The target is a glyoxalase from Aeromicrobium.

Target sequence: MTVEEGADQRPWLDHIGFAVPDIGPAAELVMSALGGEFQRGGDNHDYGFRTAQFHLRGEVKLELLQPVDPGSDLQRFLDERGPGVHHVTFLTDDVVGLERDLTSCGYRTTGTKLDDPNWRETYLGPSQGLGTVLQFADTVLDWHTPWPGIELADVMAGALTWDGARLRR

Starting binder sequence: MFMSVISPPEAFERVKELKEQIEEEREAGEFEKDSVFFYAALMKFYAKKAGADDDEVRKIYEEALELIRRAAR

Folding the sequences together gives this model.
């Protein structure tokens, strides 16, 4: 044990993702009743959904996910379960170490991707005890401040696309 | 939010790994029904990133759905 270890290595909650049929009405609830402030969002064409993230008081965000491809698995989620929690995301300073700790404790990780320092991640699926997807990640990007130069209206118009962890028009 | 960066060779290995994981969860009696949405989304994504054409993606996806349905029983 080193005497100089002072850093808290625990993951922290970044956001809770909700599957919703339409970001518009859901965003009204988040902004008007919960004081949410738009942070970032865009279309993920690989999975066929649109996202919008809102910062709440403190360090936590809510993420709204709306299907844009009727054939998406998010659309199936909505059809079979209705709106609800789709996933929970934690950040950490070192996702490689966290993944190793999880497996050493007997949890089975899925979807580990470590090649892009802009977003390295691993998951625990619903079968691992909490009934929803848990995402764990680290990033060299600023994940706390609003993405510059975009507004919620841009997201809702489909003007933004996720390219990995970066947004482009 | 699910991120989408993966190389084609890595994606191919992930299809194989995911099938093994679903079987292991089934054999252990640990498969949770809501995993279907997660696993199906990942399987389709991996097949596409591995370079499968539309028909091949559909076949891989259909095989994965059958495996998932058996696991959910």
């Amino acid at each position: 044990m080193t005497v100089e270890e002072g850093a808290d290595q625990r993951p922290w909650l970044d956001h809770i993702g909700f599957a919703v049929p339409d970001i518009g009405p859901a965003a009204e609830l988040v902004m008007s009743a919960l004081g949410g402030e738009f942070q970032r969002g865009g279309d993920n064409h690989d999975y066929g959904f649109r996202t919008a993230q809102f910062h709440l008081r403190g360090e936590v965000k809510l993420e709204l996910l709306q299907p844009v491809d009727p054939g998406s698995d998010l659309q199936r989620f909505l059809d079979e379960r209705g709106p609800g929690v789709h996933h929970v995301t934690f950040l950490t300073d070192d996702v490689v170490g966290l993944e190793r700790d999880l497996t050493s404790c007997g949890y089975r990780t899925t979807g580990t991707k470590l090649d892009d320092p802009n977003w390295r991640e691993t998951y625990l699926g619903p079968s691992q005890g909490l009934g929803t997807v848990l995402q764990f990640a680290d990033t060299v990007l600023d994940w706390h401040t609003p993405w510059p130069g975009i507004e919620l209206a841009d997201v809702m118009a489909g003007a933004l696309t996720w390219d990995g962890a970066r947004l482009r028009r | 939010m699910f991120m989408s960066v993966i190389s084609p060779p890595e994606a191919f290995e992930r299809v194989k790994e995911l099938k093994e994981q679903i079987e292991e969860e089934r054999e252990a009696g640990e498969f949770e029904k809501d995993s279907v949405f997660f696993y199906a989304a990942l399987m389709k994504f991996y097949a596409k990133k591995a370079g499968a054409d539309d028909d091949e993606v559909r076949k891989i996806y259909e095989e994965a759905l059958e495996l998932i349905r058996r696991a959910a029983r």

Every structure and every verdict on binding that follows was predicted by computer rather than measured.

The first candidate carried E25R, in the binder's first helix, and ranked about the same as the starting design, our baseline. The glutamate had hydrogen-bonded to target S127. The arginine reached the backbone of target R108 instead, which put two positive charges close together, while binder E30 gained a salt bridge to R108. The gains and losses seem to have cancelled, and the edit was not kept.

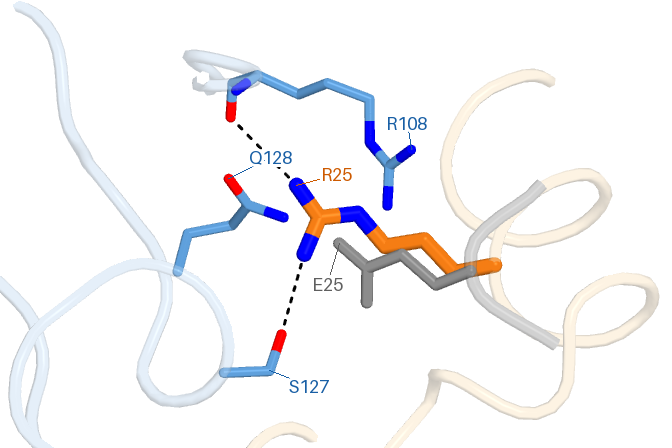
E25R is shown beside target R108, S127 and Q128, with the old side chain in gray, the new one in orange and target residues in blue. Here and below, any dashes link polar atoms that lie close in one sampled model; the text follows the consensus of the predictions, so the two can differ.

A41H, in the binder's second helix, ranked far worse. The alanine had rested against target Y47 and D73, and with histidine the binder could not be placed reliably on the target. A methyl group needs little room, so a plausible reading is that the larger, polar ring fitted this spot poorly.

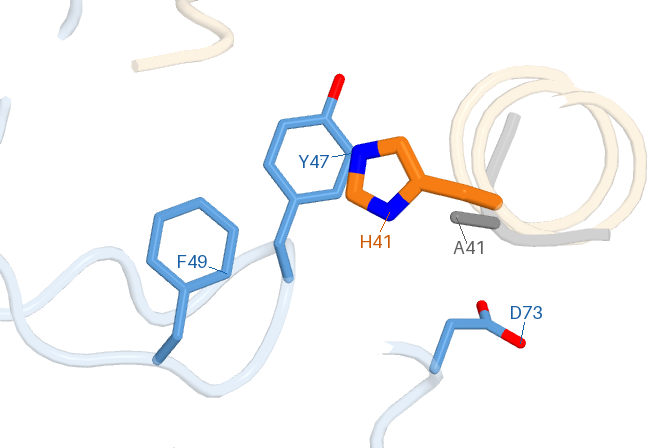
A41H is shown with target Y47, F49 and D73.

With F37L, one turn earlier in that helix, the ranking held steady. The phenylalanine had lain across target R76, F77, E80 and R81, whereas the leucine reached only R76 and F77. A smaller hydrophobic side chain was apparently enough, provided it still covered part of that patch. The baseline kept its phenylalanine.

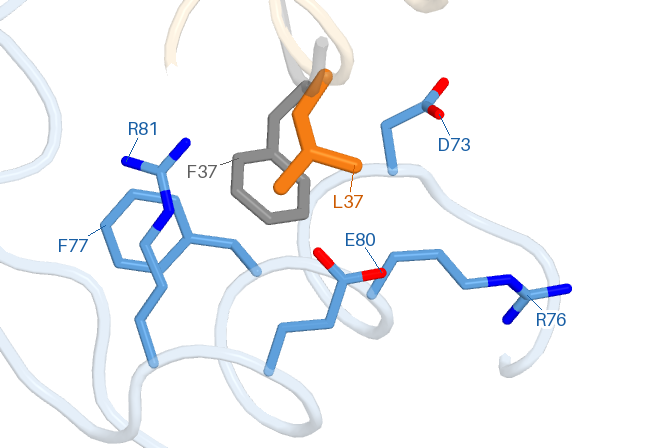
F37L is shown with target D73, R76, F77, E80 and R81.

Next door, F38D ranked far worse than the baseline. Binder F38 had nestled among target T110, Y123, G125 and V133, and the aspartate version gave no trustworthy model of the complex. The edit probably cost twice over, removing a broad nonpolar surface and putting a charge where water would have trouble reaching it.

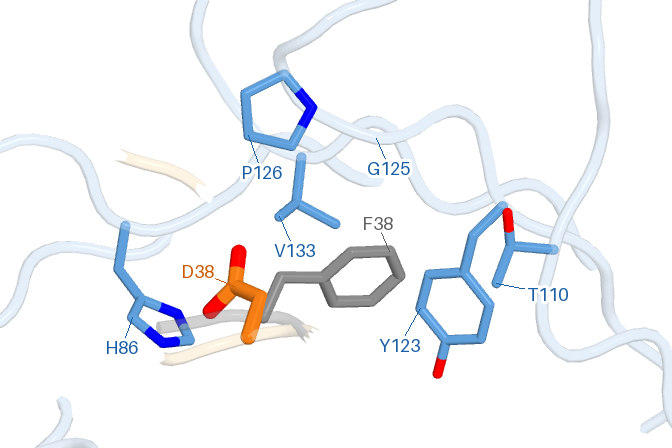
F38D is laid onto the earlier design's pose, among target H86, T110, Y123, G125, P126 and V133.

The next candidate returned to position 41 with A41R, and it ranked far worse. One might have expected arginine to pair with target D73, which the alanine touched along with Y47, but no dependable binding pose emerged. A nearby opposite charge was evidently not enough, perhaps because such a long side chain had no comfortable way to fit.

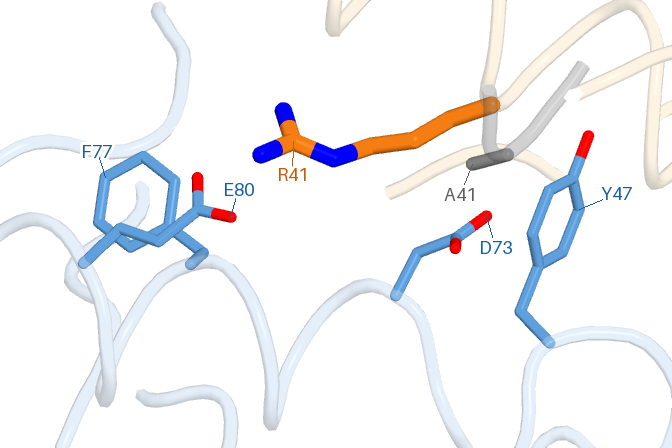
A41R is shown with target Y47, D73, F77 and E80.

F38K, in the second helix, also ranked far below the baseline. With lysine replacing the ring that had sat against target Y123 and V133, the binder's placement again became uncertain. Since both a negative and a positive residue had fared badly here, the likely problem was trading a hydrophobic ring for a charge of either sign.

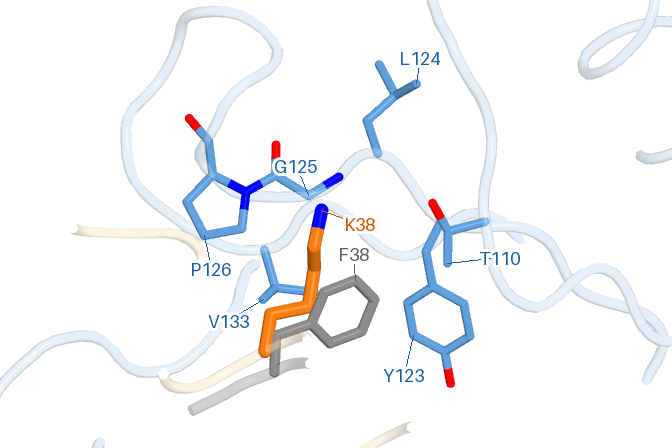
F38K is laid onto the earlier design's pose, among target T110, Y123, L124, G125, P126 and V133.

Back in the first helix, R14T left the ranking essentially unchanged. The arginine had leaned on target T112 and donated a hydrogen bond to its backbone, while the much shorter threonine made no lasting contact with the target. That bond thus appeared dispensable, as polar contacts often are when water can take their place. R14 stayed in the baseline.

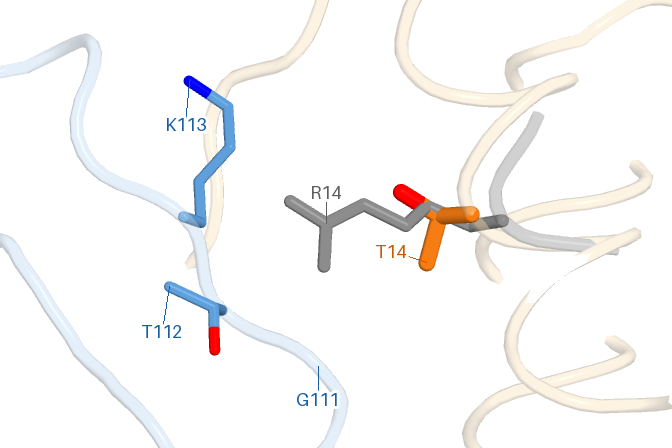
R14T is shown with target G111, T112 and K113.

E30Y, in the loop between the binder's first two helices, ranked level with the baseline. The glutamate had used its backbone to hydrogen-bond to target S127, and the tyrosine simply rested against that serine. A small polar partner offers an aromatic ring little surface to bury, which may be why nothing was gained.

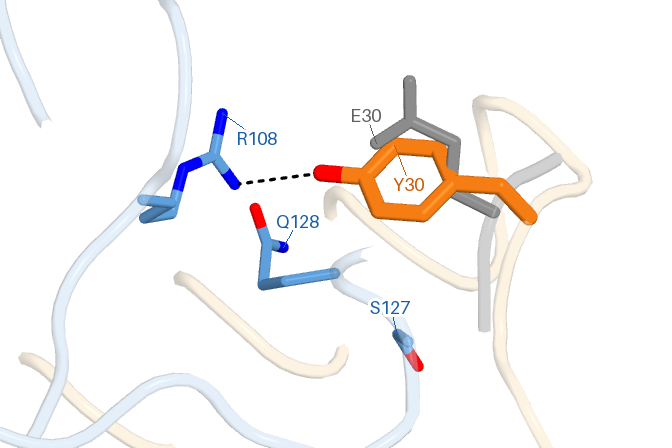
E30Y is shown with target R108, S127 and Q128.

Another aromatic edit, Q21F in the first helix, made no real difference to the ranking. The glutamine had touched target R108 and hydrogen-bonded to T110. Phenylalanine lay against both but could not make that bond, and binder E30, E32 and S35 lost their hydrogen bonds to target S127. The new packing may have just covered those losses, and the baseline stood.

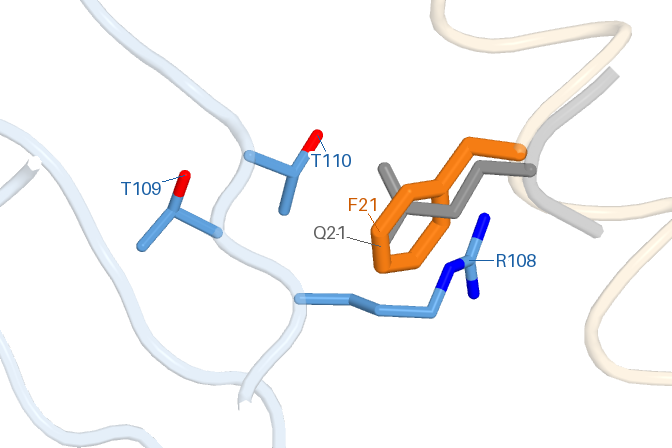
Q21F is shown with target R108, T109 and T110.

Then came A41W, in the second helix, which ranked worse. The tryptophan retained the alanine's contacts with target Y47 and D73, added one with Y123, and made a backbone hydrogen bond to D73. Meanwhile, binder E30, E32 and S35 lost their hydrogen bonds to target S127, though Q21F had shed those without penalty.

Alanine had now outranked all three larger replacements, which suggests that a small residue suits this site. Size cannot be the whole story, because tryptophan, the largest, did the least harm. Its broad ring may have recovered some of the cost through packing.

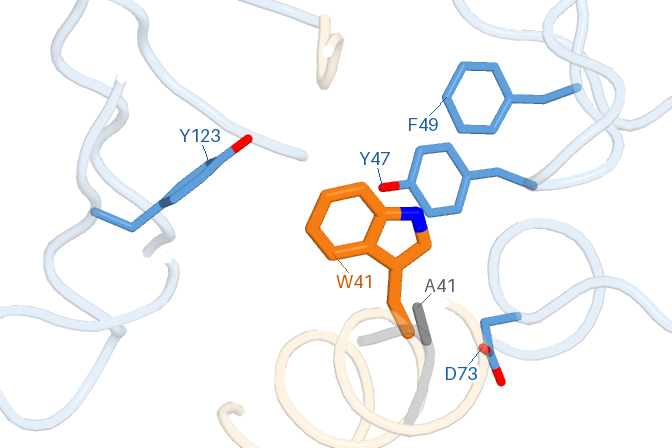
A41W is shown with target Y47, F49, D73 and Y123.

V5K, in the binder's N-terminal loop, ranked better and became the new baseline. The valine had only grazed target K113, D116 and G164. The lysine settled against G164, and binder M1 picked up a contact with target F49. Lysine is a natural neighbor for the nearby target aspartates D116 and D163, but no salt bridge to them appeared in this model. The gain may instead have come from a better-seated loop.

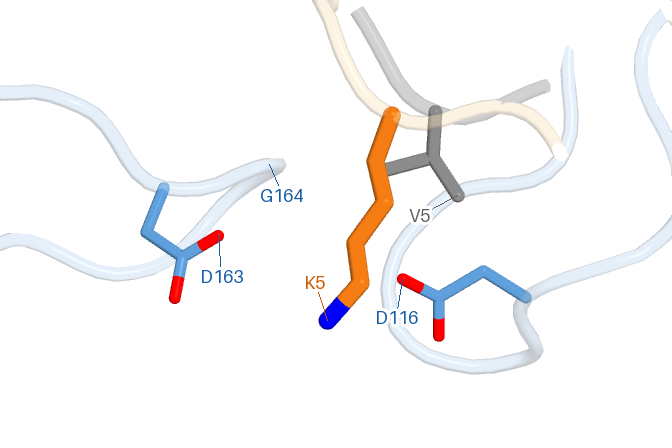
V5K is shown with target D116, D163 and G164.

Reversing that charge with K5D gave about the same ranking as the new baseline. The aspartate gave up the contact with target G164 and made a backbone hydrogen bond to target K113. The binder's tip also rearranged: M1 lost its backbone bonds to target H15 and E63 and found one to N44, while F2 met target W119 and W143.

Position 5 therefore did not seem to need a positive charge. Either polar residue may suit this loop better than a valine with little to touch. The lysine was carried forward.

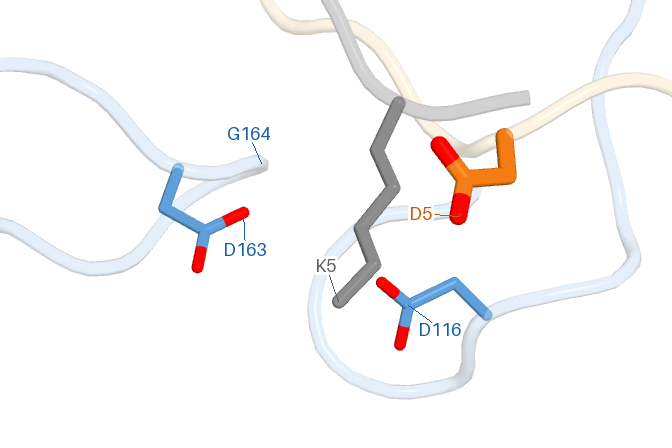
K5D is shown with target D116, D163 and G164.

A72S, near the end of the binder's third helix, neither raised nor lowered the ranking. Neither alanine nor serine stayed in contact with the target, so the added hydroxyl had no partner across the interface. The baseline remained as it was.

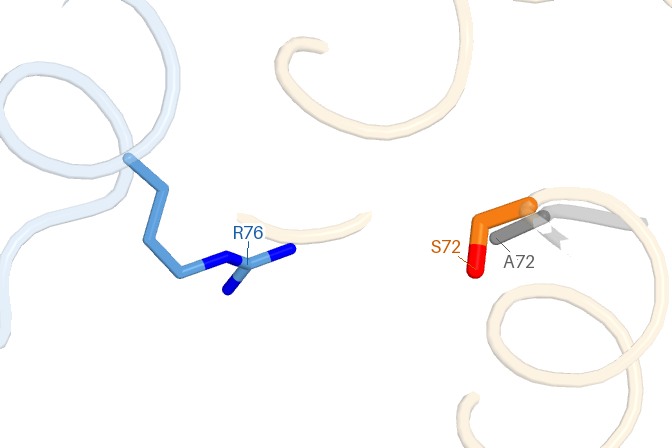
A72S is shown with target R76.

The candidate with M3K, in the N-terminal loop, ranked worse. The methionine had fitted against target W119 and A165, with a backbone hydrogen bond to K113. The lysine only brushed target D46, K113, D163 and G164. The disturbance extended to binder M1, which lost its backbone bond to target H15 and its contacts with F49 and T51.

Methionine and lysine are both long and flexible, but only methionine is nonpolar to its tip. That probably let it sit against the target's tryptophan and help hold the whole terminus in place.

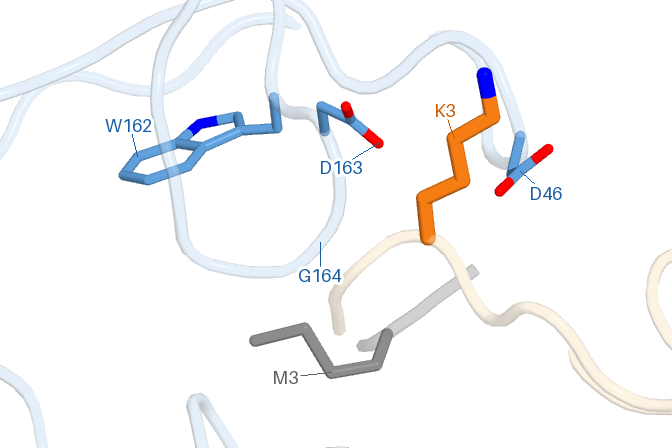
M3K is shown with the old binder laid onto the new pose, near target D46, W162, D163 and G164.

Trimming a side chain in the first helix with E24A left the ranking about where it was. Binder E24 had formed a salt bridge with target R108 in the starting design, but in this baseline it only skimmed that residue. Alanine made no persistent contact at all. There was seemingly little left to lose, and the edit was not adopted.

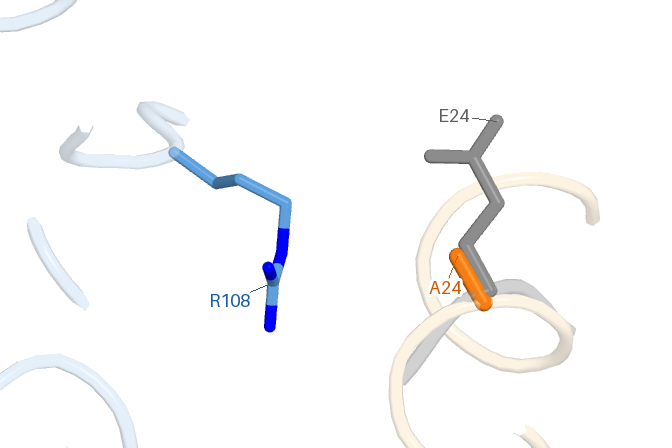
E24A is shown with target R108.

K48N, in the second helix, likewise ranked on a par with the baseline. The lysine had made a salt bridge with target D46, and the shorter, neutral asparagine no longer engaged the target. This ion pair appeared to be optional, possibly because binder S4, F45 and K49 offered D46 other partners. K48 was retained.

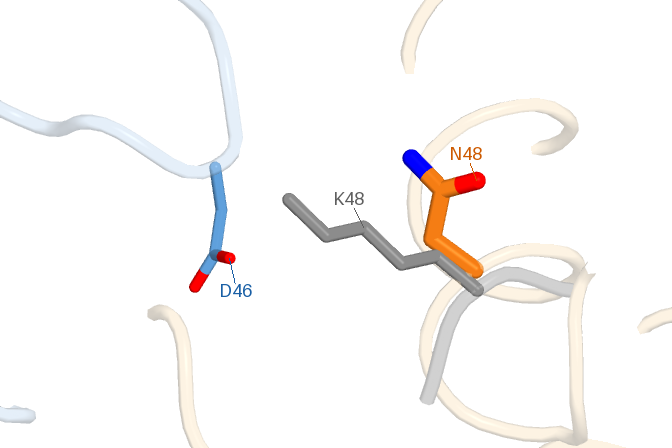
K48N is shown with target D46.

For S7N, in the N-terminal loop, the ranking was again much the same. Serine and asparagine can both donate a hydrogen bond, and each did so to target D115. Binder M1 shifted from target F49, T51 and H87 toward W119, W143 and A165, so its exact seat was not fixed across these models. The baseline kept its serine.

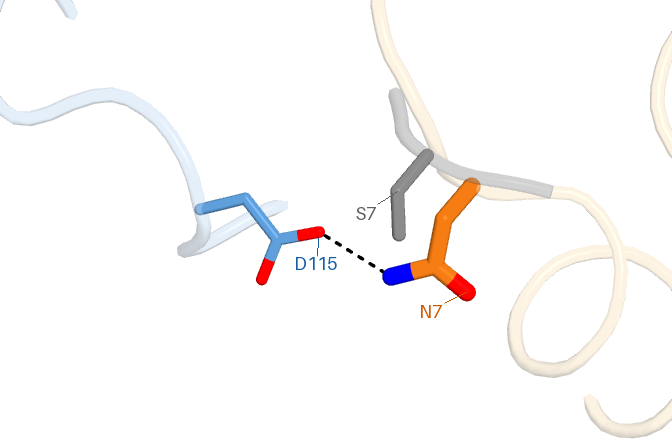
S7N is shown with target D115.

S35D, near the start of the second helix, ranked better and was carried forward. In the baseline, the serine had merely rested against target P126. The aspartate sat against target S127 and hydrogen-bonded to both its backbone and its side chain. A carboxylate is well suited to accepting bonds from a backbone amide and a hydroxyl together, which probably secured this end of the helix.

Other contacts moved with it. Binder F37 left target R76 and E80 for H86 and V133, F45 reached target K113, and E25 lost its bond to target S127. Some of the gain may belong to that repacking.

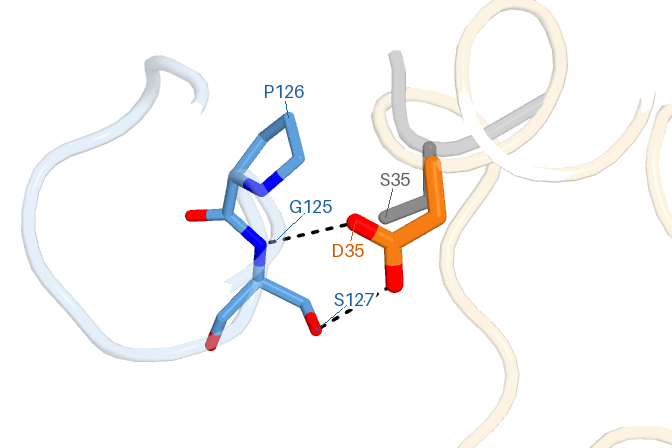
S35D is shown with target G125, P126 and S127.

That candidate was the best design overall. It combined V5K and S35D, ranked far better than the start, and had a confidently predicted interface, in which K5 now formed a salt bridge with target D163.

Final binder sequence: MFMSKISPPEAFERVKELKEQIEEEREAGEFEKDDVFFYAALMKFYAKKAGADDDEVRKIYEEALELIRRAAR

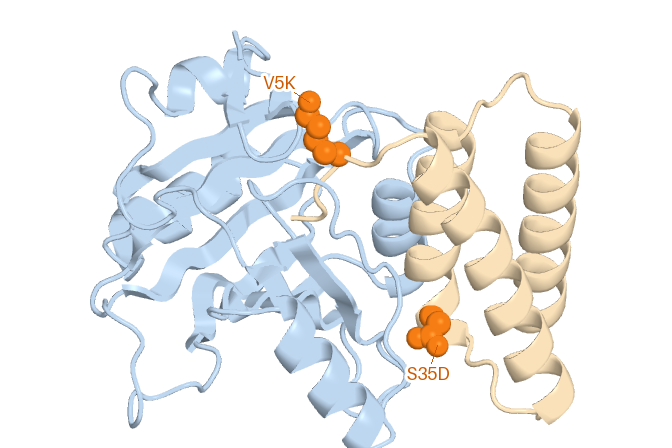
The whole final complex is shown with the target in pale blue, the binder in pale orange and the side chains that differ from the start as orange spheres.

So what does this target want from a binder? The predictions favor an N-terminal loop with hydrophobic side chains at its tip. In the final model, binder M1 made backbone hydrogen bonds to target H15, E63, H87 and Q135, and F2 lay among target Y47, H86, H87, Y123 and V133, although neither position was edited. Position 3 did better with methionine, against target W119, W143 and A165, than with lysine. Position 5 favored a polar residue, with lysine and aspartate ranking alike.

On the second helix, the predictions favor phenylalanine at 38, against target Y123 and V133, and a small alanine at 41, against target Y47 and D73. Position 37, beside target F77, accepted phenylalanine or leucine, and position 35 preferred an aspartate that could bond twice to target S127. The edits at binder positions 7, 14, 21, 24, 25, 30, 48 and 72 mattered little, even when they removed a hydrogen bond or salt bridge. What the predictions advise against is a charge at 38, a lysine at 3 and a bulky side chain at 41.